The target is a DNA binding protein, possibly a single domain of it.

Target sequence: MTNKKQQNKILLNIYAVLDRPANSFGTPIFLPNEAEAVRTFSRAVNAPNTILGLYPDDFVLCHLGTYDLLLGRFENLSLPKQILAARAVLNSVPVAPAPESEQGGETGEGVESND

Starting nanobody, numbered sequentially along the chain: QVQLQESGGGLVQAGGSLRLSCAASGRALSDYNTGWFRKAPGKEREFVAAILRGGDKPYYADSVKGRFAFSRDNAKNTVYLQMNSLKPEDTAVYYCVASLHILTMGDPNSPYNYWGQGTQVTVSS

Predicted starting complex, target first:
């Protein structure tokens, strides 16, 4: 059964950051899975000197589709899938808003006044 | 390839104002995230202000909010930084950046970033 048709898929997933006020996406990044995308996004949000961390309600990590490394082909989702906003990964936020157990700080309202 | 040229730096007394300009050639700045970073001796490059591709909202570091105003003139392919109420701690080399990728915008070694040569701002007390 020789290579009549290769069904092997080696895929990268396509992620980009949505700028909500601009309703536009930044340059995509290609990663193996969502866990890696969230890790990469979280590092950028929490690094010093980053717009993402200063304006965490304005930026949303999104999944756009896949790229097939064997065929050199893109397969886009019909619509971008929003994964999570920068606020959801902002590590410096959870301790401030209330004397919460581990829970309350996550929905952290008004911890920043970036606007 | 986009090339950036900053101007407008200099020596100014505390409380004074300066206006920095960054003119681009080769490519339209509207195709990039554009912004200003600064580097003082012994410090890493620090975000100052930016406008992201596709948007009109300026973003500012907390230390300059209310004192600095970022603007973009697409017809002149130029961005500006109006710096008011300057303080000695604003002393730095100010760099203009054009970036394709927000995740690495402040990284001087990222292949997605194009930097100007920098302009010195010195604020004396």
């Amino acid at each position: 059964m020789t290579n009549k048709k290769q069904q092997n898929k080696i895929l990268l997933n396509i992620y980009a950051v949505l700028d909500r006020p601009a309703n536009s996406f930044g340059t995509p990044i290609f990663l193996p899975n969502e866990a890696e995308a969230v890790r990469t996004f979280s590092r950028a949000v929490n690094a010093p000197n980053t717009i993402l961390g200063l304006y965490p309600d304005d930026f949303v990590l999104c999944h756009l589709g896949t790229y097939d490394l064997l065929l050199g082909r893109f397969e886009n989702l019909s619509l971008p899938k929003q994964i999570l906003a920068a606020r959801a990964v902002l590590n410096s936020v959870p301790v401030a808003p209330a004397p919460e157990s581990e829970q309350g700080g996550e929905t952290g309202e008004g911890v920043e006044s970036n606007d | 390839q986009v090339q950036l040229q900053e101007s407008g730096g200099g020596l100014v007394q505390a409380g004074g104002s300066l206006r920095l300009s960054c003119a681009a050639s080769g490519r339209a700045l509207s195709d990039y995230n554009t912004g200003w970073f600064r580097k003082a001796p012994g410090k890493e490059r620090e975000f100052v202000a930016a406008i992201l591709r596709g948007g009109d909202k300026p973003y500012y570091a907390d230390s300059v909010k209310g004192r600095f105003a970022f603007s973009r003139d697409n017809a002149k392919n130029t961005v500006y930084l109006q710096m008011n109420s300057l303080k000695p701690e604003d002393t730095a080399v100010y760099y203009c950046v054009a970036s394709l990728h927000i995740l690495t915008m402040g990284d001087p070694n990222s292949p997605y970033n194009y930097w100007g040569q920098g302009t010195q701002v010195t604020v004396s007390s």

All structures and binding outcomes here are predictions from modelled interfaces, not measurements.

The first mutant changes tyrosine 59 to arginine in CDR2, and interaction with the target is predicted to be favoured. Tyr59 hydrogen-bonds to target Asp19 and Asp58 and lies against Ile51, Tyr55 and Phe59. Arginine keeps this packing and forms salt bridges with the aspartates, so the gain probably comes from matching their charge. Binder Lys57 loses its contacts with target Pro21 and Asp58, while binder Leu52 and Ile102 now reach target Ile51. This mutant becomes the template.

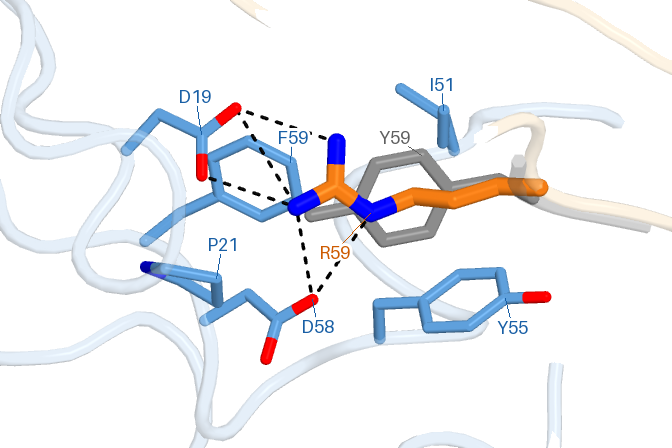
Tyrosine 59 to arginine near target Asp19 and Asp58, with the old side chain gray, the new one orange and target residues blue. Each close-up shows one of several predicted models, with close polar atoms joined by dashes; some don't hold up in repeat predictions, and the text doesn't count them.

The outcome of changing threonine 104 to aspartate and tyrosine 112 to serine, both in CDR3, is a predicted improvement. Neither position holds a steady contact with the target before or after, so the contacts leave the gain unexplained. Both changes enter the template.

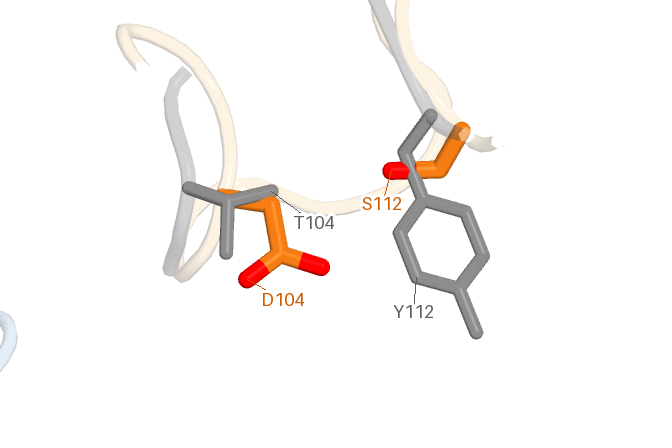
Threonine 104 to aspartate and tyrosine 112 to serine, with no target residue near enough to draw.

With arginine 59 changed to methionine, predicted binding falls sharply, and the complex can no longer be modelled reliably. Methionine is long and flexible but cannot form salt bridges with target Asp19 and Asp58, which suggests that nonpolar packing alone is insufficient here. Arg59 stays.

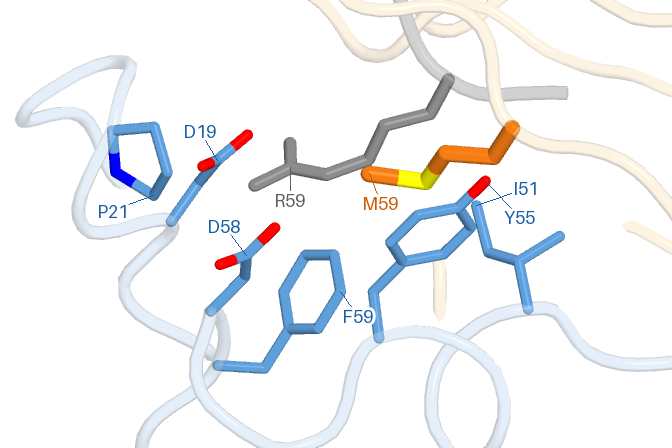
Arginine 59 to methionine near target Asp19, Tyr55 and Asp58.

Combining alanine 50 to valine, arginine 59 to methionine and leucine 100 to phenylalanine ranks as a large loss in predicted binding, with no dependable binding geometry. In the template, Ala50 in CDR2 grazes target Ile51, and Leu100 in CDR3 makes a backbone hydrogen bond to target Thr27. Met59 alone has a similar effect, so the other changes offer no rescue and cannot be judged separately. None is kept.

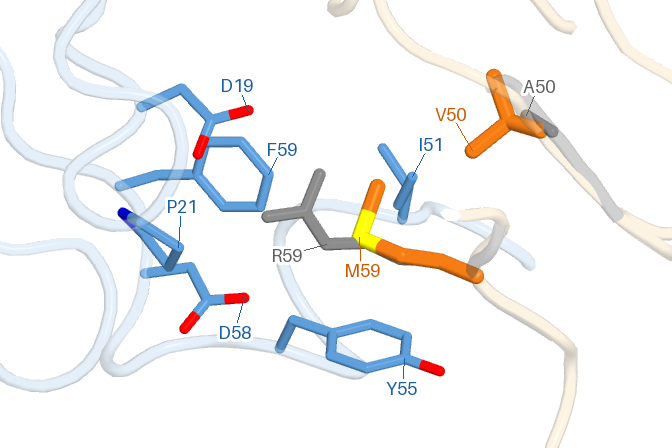
Arginine 59 to methionine and alanine 50 to valine, laid onto the template's pose near target Asp19, Ile51 and Asp58.

Under the changes asparagine 33 to aspartate in CDR1 and histidine 101 to asparagine in CDR3, interaction is expected to be favoured. Position 33 has no lasting target contact in either form. His101 rests on target Thr27, whereas the smaller Asn101 only brushes target Ile29, and binder Lys57 regains its salt bridge to target Asp58. That bridge may contribute, but neither change can be credited alone. Both join the template.

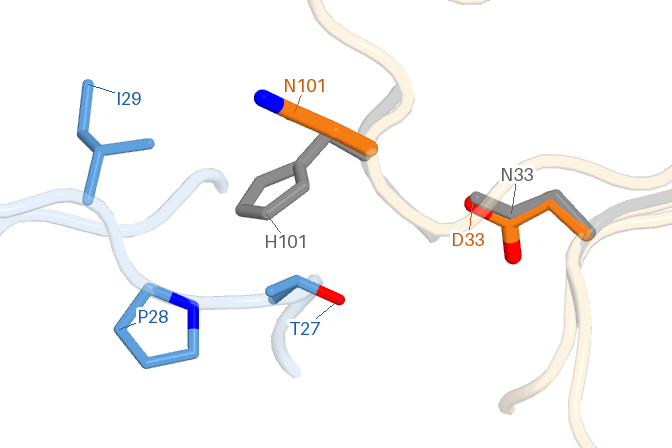
Histidine 101 to asparagine and asparagine 33 to aspartate, with target Thr27, Pro28 and Ile29.

The computed outcome of leucine 52 to alanine with arginine 53 to asparagine, both in CDR2, is a large loss. Binder Leu52 packs against target Ile51 and Phe59, while alanine makes only glancing contact with target Asp19 and Ala22. The hydrogen bond from Arg53 to target Thr27 disappears, as do the Lys57 salt bridge and the contact of binder Ile102 with target Leu52. Shortening these side chains plausibly loosens both loops' hold, and the template is unchanged.

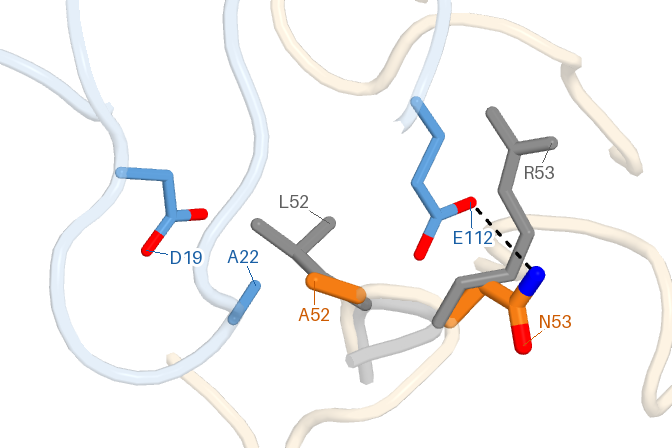
Leucine 52 to alanine and arginine 53 to asparagine near target Asp19 and Ala22, with the old binder laid onto the new pose.

With glycine 55 changed to aspartate, arginine 59 to tyrosine and isoleucine 102 to threonine, modelled binding drops steeply. Gly55 in CDR2 skims target Ala22; aspartate packs there but brings a negative charge close to target Asp19. Tyr59 replaces the salt bridges with a hydrogen bond to Asp19. In CDR3, the polar Thr102 loses the packing of isoleucine on target Phe59 and scarcely reaches Ile51 and Leu52. Any of these could be costly, and none is retained.

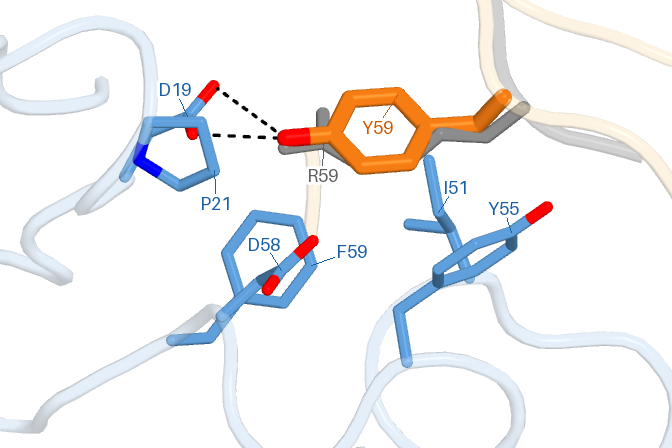
Arginine 59 to tyrosine near target Asp19, Tyr55 and Asp58.

Changing alanine 28 to threonine, lysine 57 to isoleucine and methionine 105 to phenylalanine counts as a gain in predicted binding. Ile57 in CDR2 trades the salt bridge to target Asp58 for packing on Pro21 and Ala22, a small nonpolar surface at the start of a helix. Phe105 in CDR3 newly grazes target Ile51, binder Ile102 gains contact with target Val17, and position 28 in CDR1 remains without a steady partner. Added hydrophobic contact is a plausible cause, though no change is isolated. All three enter the template.

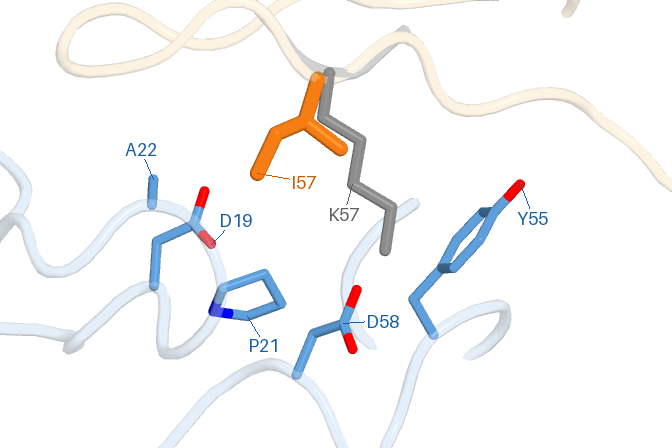
Lysine 57 to isoleucine near target Pro21, Ala22 and Asp58.

Under arginine 59 to tyrosine alone, interaction is predicted to be strongly disfavoured. Tyrosine still packs against target Ile51, Tyr55 and Phe59 and hydrogen-bonds to Asp19, but the salt bridges are gone. Binder Phe105 settles onto target Ile51 as binder Leu52 and Ile102 leave it. The result supports a preference for positive charge at position 59, and arginine remains.

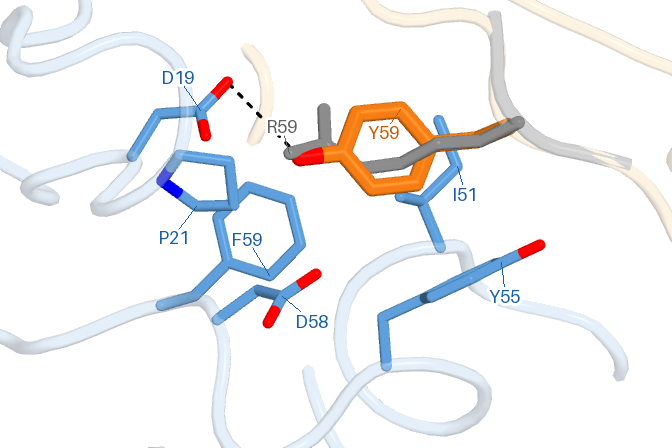
Arginine 59 to tyrosine near target Asp19 and Asp58, with the old binder laid onto the new pose.

The outcome of leucine 103 to methionine with phenylalanine 105 to tyrosine, both in CDR3, is a predicted loss. Like leucine, Met103 sits against target Val17, Ile29, Phe41 and Ala44, and position 105 still just touches target Ile51. The contacts therefore do not explain the decline, although a more flexible chain or an added hydroxyl may suit these nonpolar surroundings less well. Neither change is kept.

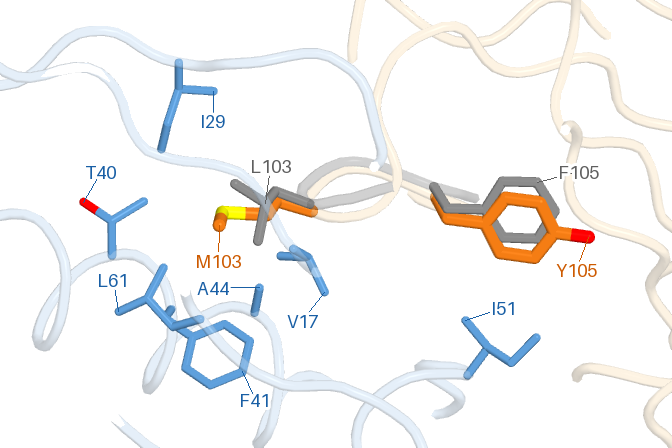
Leucine 103 to methionine and phenylalanine 105 to tyrosine, with target Val17, Ile29, Phe41, Ala44 and Ile51.

With leucine 52 changed to isoleucine and arginine 59 to tyrosine, expected binding falls markedly. Isoleucine, which branches nearer the backbone, loses the packing on target Phe59 and only skirts Asp19 and Ile51. Tyr59 again hydrogen-bonds to target Asp19 without a salt bridge. Because tyrosine alone is so costly, the share due to Ile52 is unknown. The template stands.

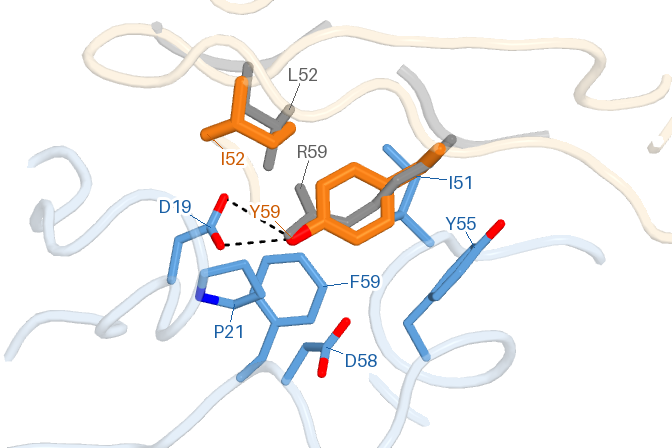
Arginine 59 to tyrosine and leucine 52 to isoleucine near target Asp19, Ile51 and Phe59.

Together, leucine 52 to tyrosine, glycine 54 to proline and asparagine 109 to isoleucine rank as a major setback for modelled binding. Tyr52 keeps the contacts with target Ile51 and Phe59, and Pro54 presses on target Ser24, which glycine only brushes. Position 109 in CDR3 has no steady contact, while binder Ile102 leaves target Ile51. These small shifts hardly account for the loss; a bulky ring or a rigid proline may distort CDR2. The changes are discarded.

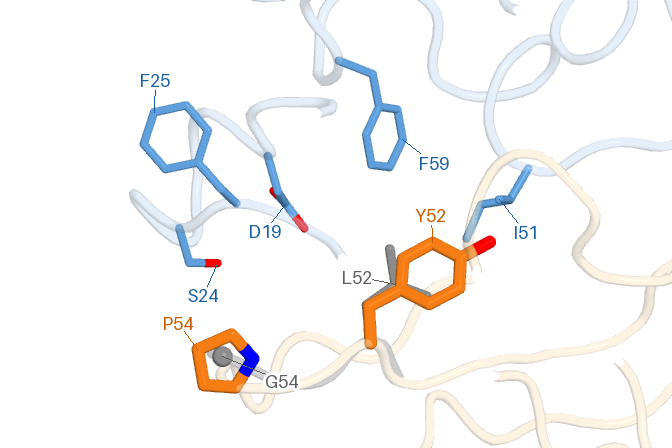
Leucine 52 to tyrosine and glycine 54 to proline near target Ser24, Ile51 and Phe59.

Under arginine 59 to aspartate, interaction is computed to be heavily disfavoured, and no credible pose emerges. A short, negative side chain replaces the partner of target Asp19 and Asp58, probably turning attraction into repulsion and giving up the neighbouring packing. Arg59 is retained.

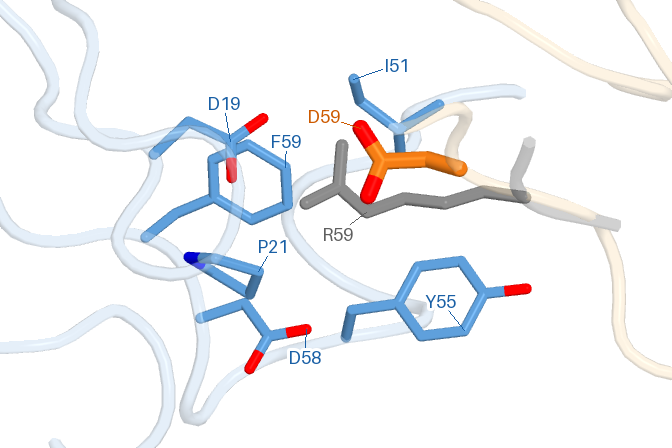
Arginine 59 to aspartate near target Asp19 and Asp58.

The predicted outcome of arginine 59 to tyrosine with isoleucine 102 to valine is a large loss. Tyr59 exchanges the salt bridges for a hydrogen bond to target Asp19. The shorter Val102 keeps target Val17 but no longer reaches target Ile51 or Leu52. Tyrosine alone also displaces position 102 from Ile51, so valine's own cost is uncertain. Neither change is adopted.

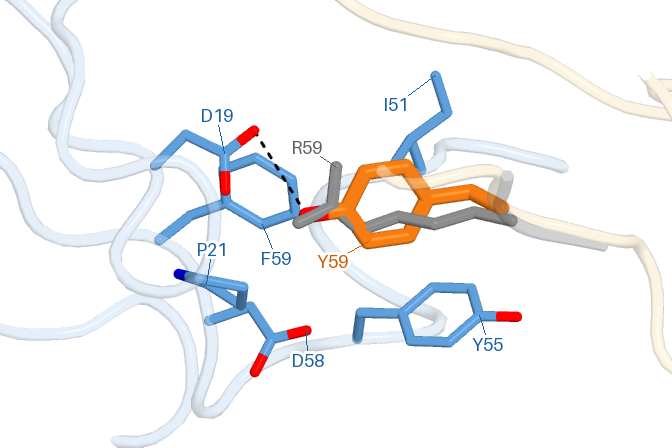
Arginine 59 to tyrosine near target Asp19, Ile51 and Asp58.

With isoleucine 57 changed to lysine and arginine 59 to tyrosine, predicted binding falls a long way. Lys57 gives up target Ala22, packs on Pro21 and Tyr55 and forms a salt bridge with Asp58, while Tyr59 hydrogen-bonds to both aspartates. Target Ile51 again loses binder Leu52 and Ile102 and gains Phe105. A charge at position 57 apparently cannot replace the one at 59, and the template is kept.

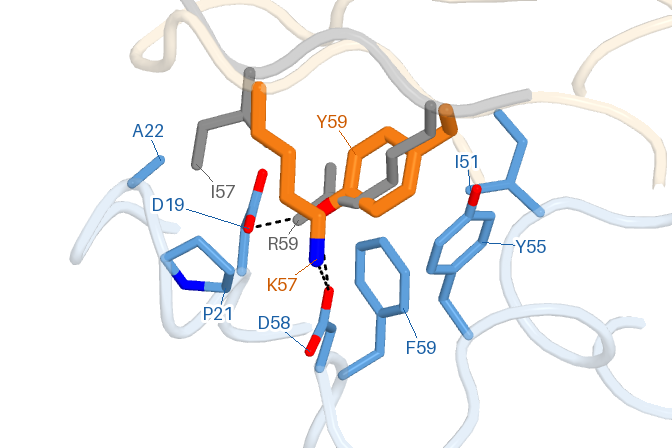
Arginine 59 to tyrosine and isoleucine 57 to lysine near target Asp19, Pro21, Ala22 and Asp58.

The combination of isoleucine 57 to arginine, arginine 59 to tyrosine and asparagine 109 to aspartate counts as a severe loss in modelled binding. Arg57 keeps target Pro21, loses Ala22 and pairs with Asp58, but target Asp19 has only a hydrogen bond from Tyr59. Asp109 finds no steady partner, and the same rearrangement around target Ile51 occurs. Even arginine seems unable to compensate from position 57, and nothing is carried forward.

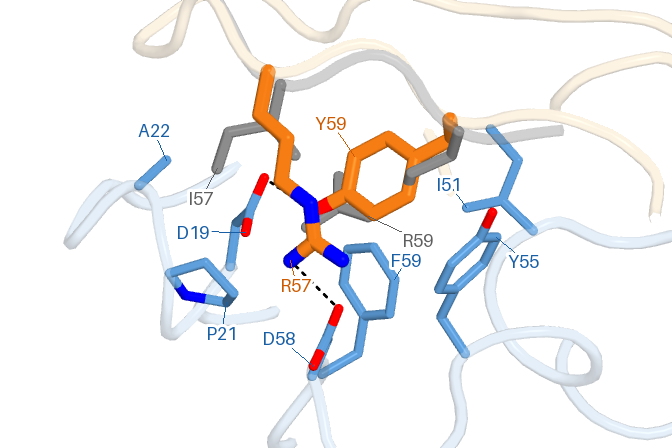
Arginine 59 to tyrosine and isoleucine 57 to arginine near target Asp19, Pro21 and Asp58.

Under arginine 59 to tyrosine, leucine 100 to glutamate and asparagine 109 to aspartate, interaction is expected to be strongly disfavoured. Glu100 preserves the backbone hydrogen bond to target Thr27, and Asp109 has no lasting contact. Framework Lys65 gains a hydrogen bond to target Tyr55, and packing on target Ile51 shifts as before. Losing the Arg59 salt bridges is probably explanation enough. The template does not change.

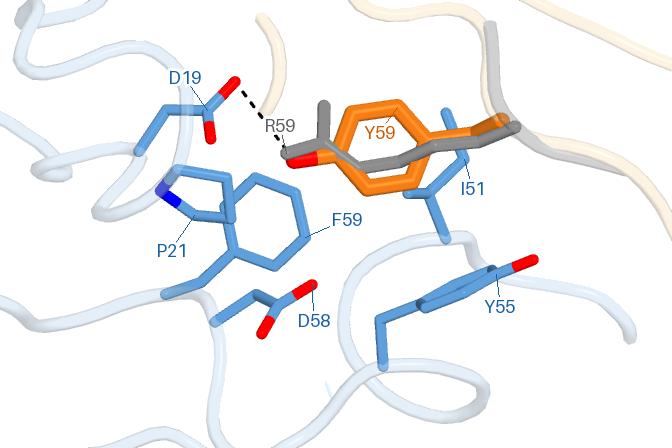
Arginine 59 to tyrosine near target Asp19, Tyr55 and Asp58.

The outcome of asparagine 109 to aspartate alone is essentially no change in predicted binding. Neither side chain steadily engages the target, which suggests that Asp109 contributes little to the losses of the mutants containing it. The template keeps Asn109.

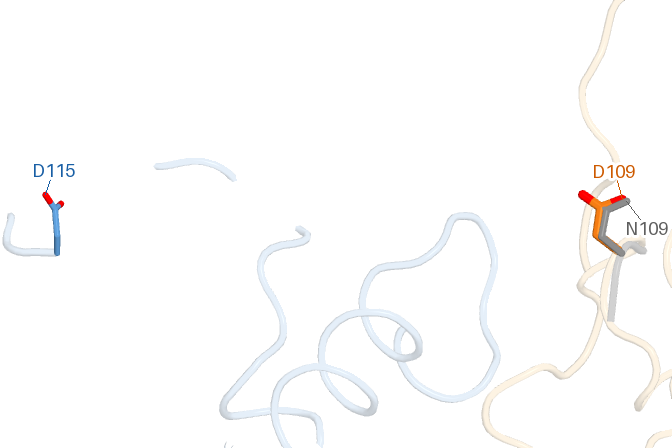
Asparagine 109 to aspartate, with target Asp115.

With isoleucine 57 changed to asparagine, leucine 103 to arginine and asparagine 109 to phenylalanine, computed binding falls sharply and the pose becomes unreliable. Arginine would place a charge where leucine sits among target Val17, Ile29, Phe41 and Ala44, and Asn57 would offer a polar group to target Pro21 and Ala22. These mismatches seem likelier causes than position 109, which has no steady contact in the template, but none is isolated. The mutant is set aside.

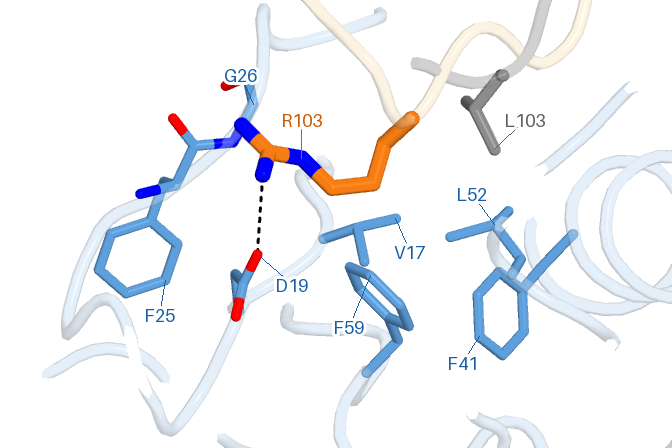
Leucine 103 to arginine near target Val17, Phe41 and Leu52.

The best design is the eighth mutant, with a confidently modelled interface and much better predicted binding than the start. It carries Thr28, Asp33, Ile57, Arg59, Asn101, Asp104, Phe105 and Ser112.

Final sequence: QVQLQESGGGLVQAGGSLRLSCAASGRTLSDYDTGWFRKAPGKEREFVAAILRGGDIPRYADSVKGRFAFSRDNAKNTVYLQMNSLKPEDTAVYYCVASLNILDFGDPNSPSNYWGQGTQVTVSS

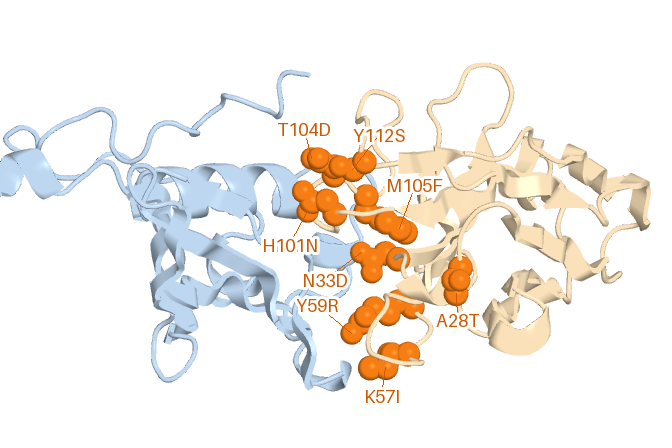
The final complex, with the target pale blue, the binder pale orange and side chains that differ from the start as orange spheres.

The predictions most clearly favour arginine at binder position 59, where it pairs with target Asp19 and Asp58 while lying against Ile51, Tyr55 and Phe59. Tyrosine, methionine and aspartate all fare much worse there, and a positive charge at position 57 is no substitute.

Around this anchor, the favoured binder side chains are aliphatic, although the evidence comes from combined changes. Leu52 covers target Ile51 and Phe59, and Ile57 covers target Pro21 and Ala22. Ile102 meets target Val17, Ile51 and Leu52, and Leu103 meets target Val17, Ile29, Phe41 and Ala44. Framework Phe47, never varied, packs on target Asn49, Ile51 and Leu54. Hydrogen bonds complete the interface, from binder Arg53 and Leu100 to target Thr27 and from binder Tyr60 to target Tyr55, the last two involving the binder's backbone.

The predictions argue against negative charge near target Asp19 and Asp58 and, more tentatively, against shrinking the aliphatic side chains, making them polar, or adding bulk and rigidity at binder positions 52 and 54.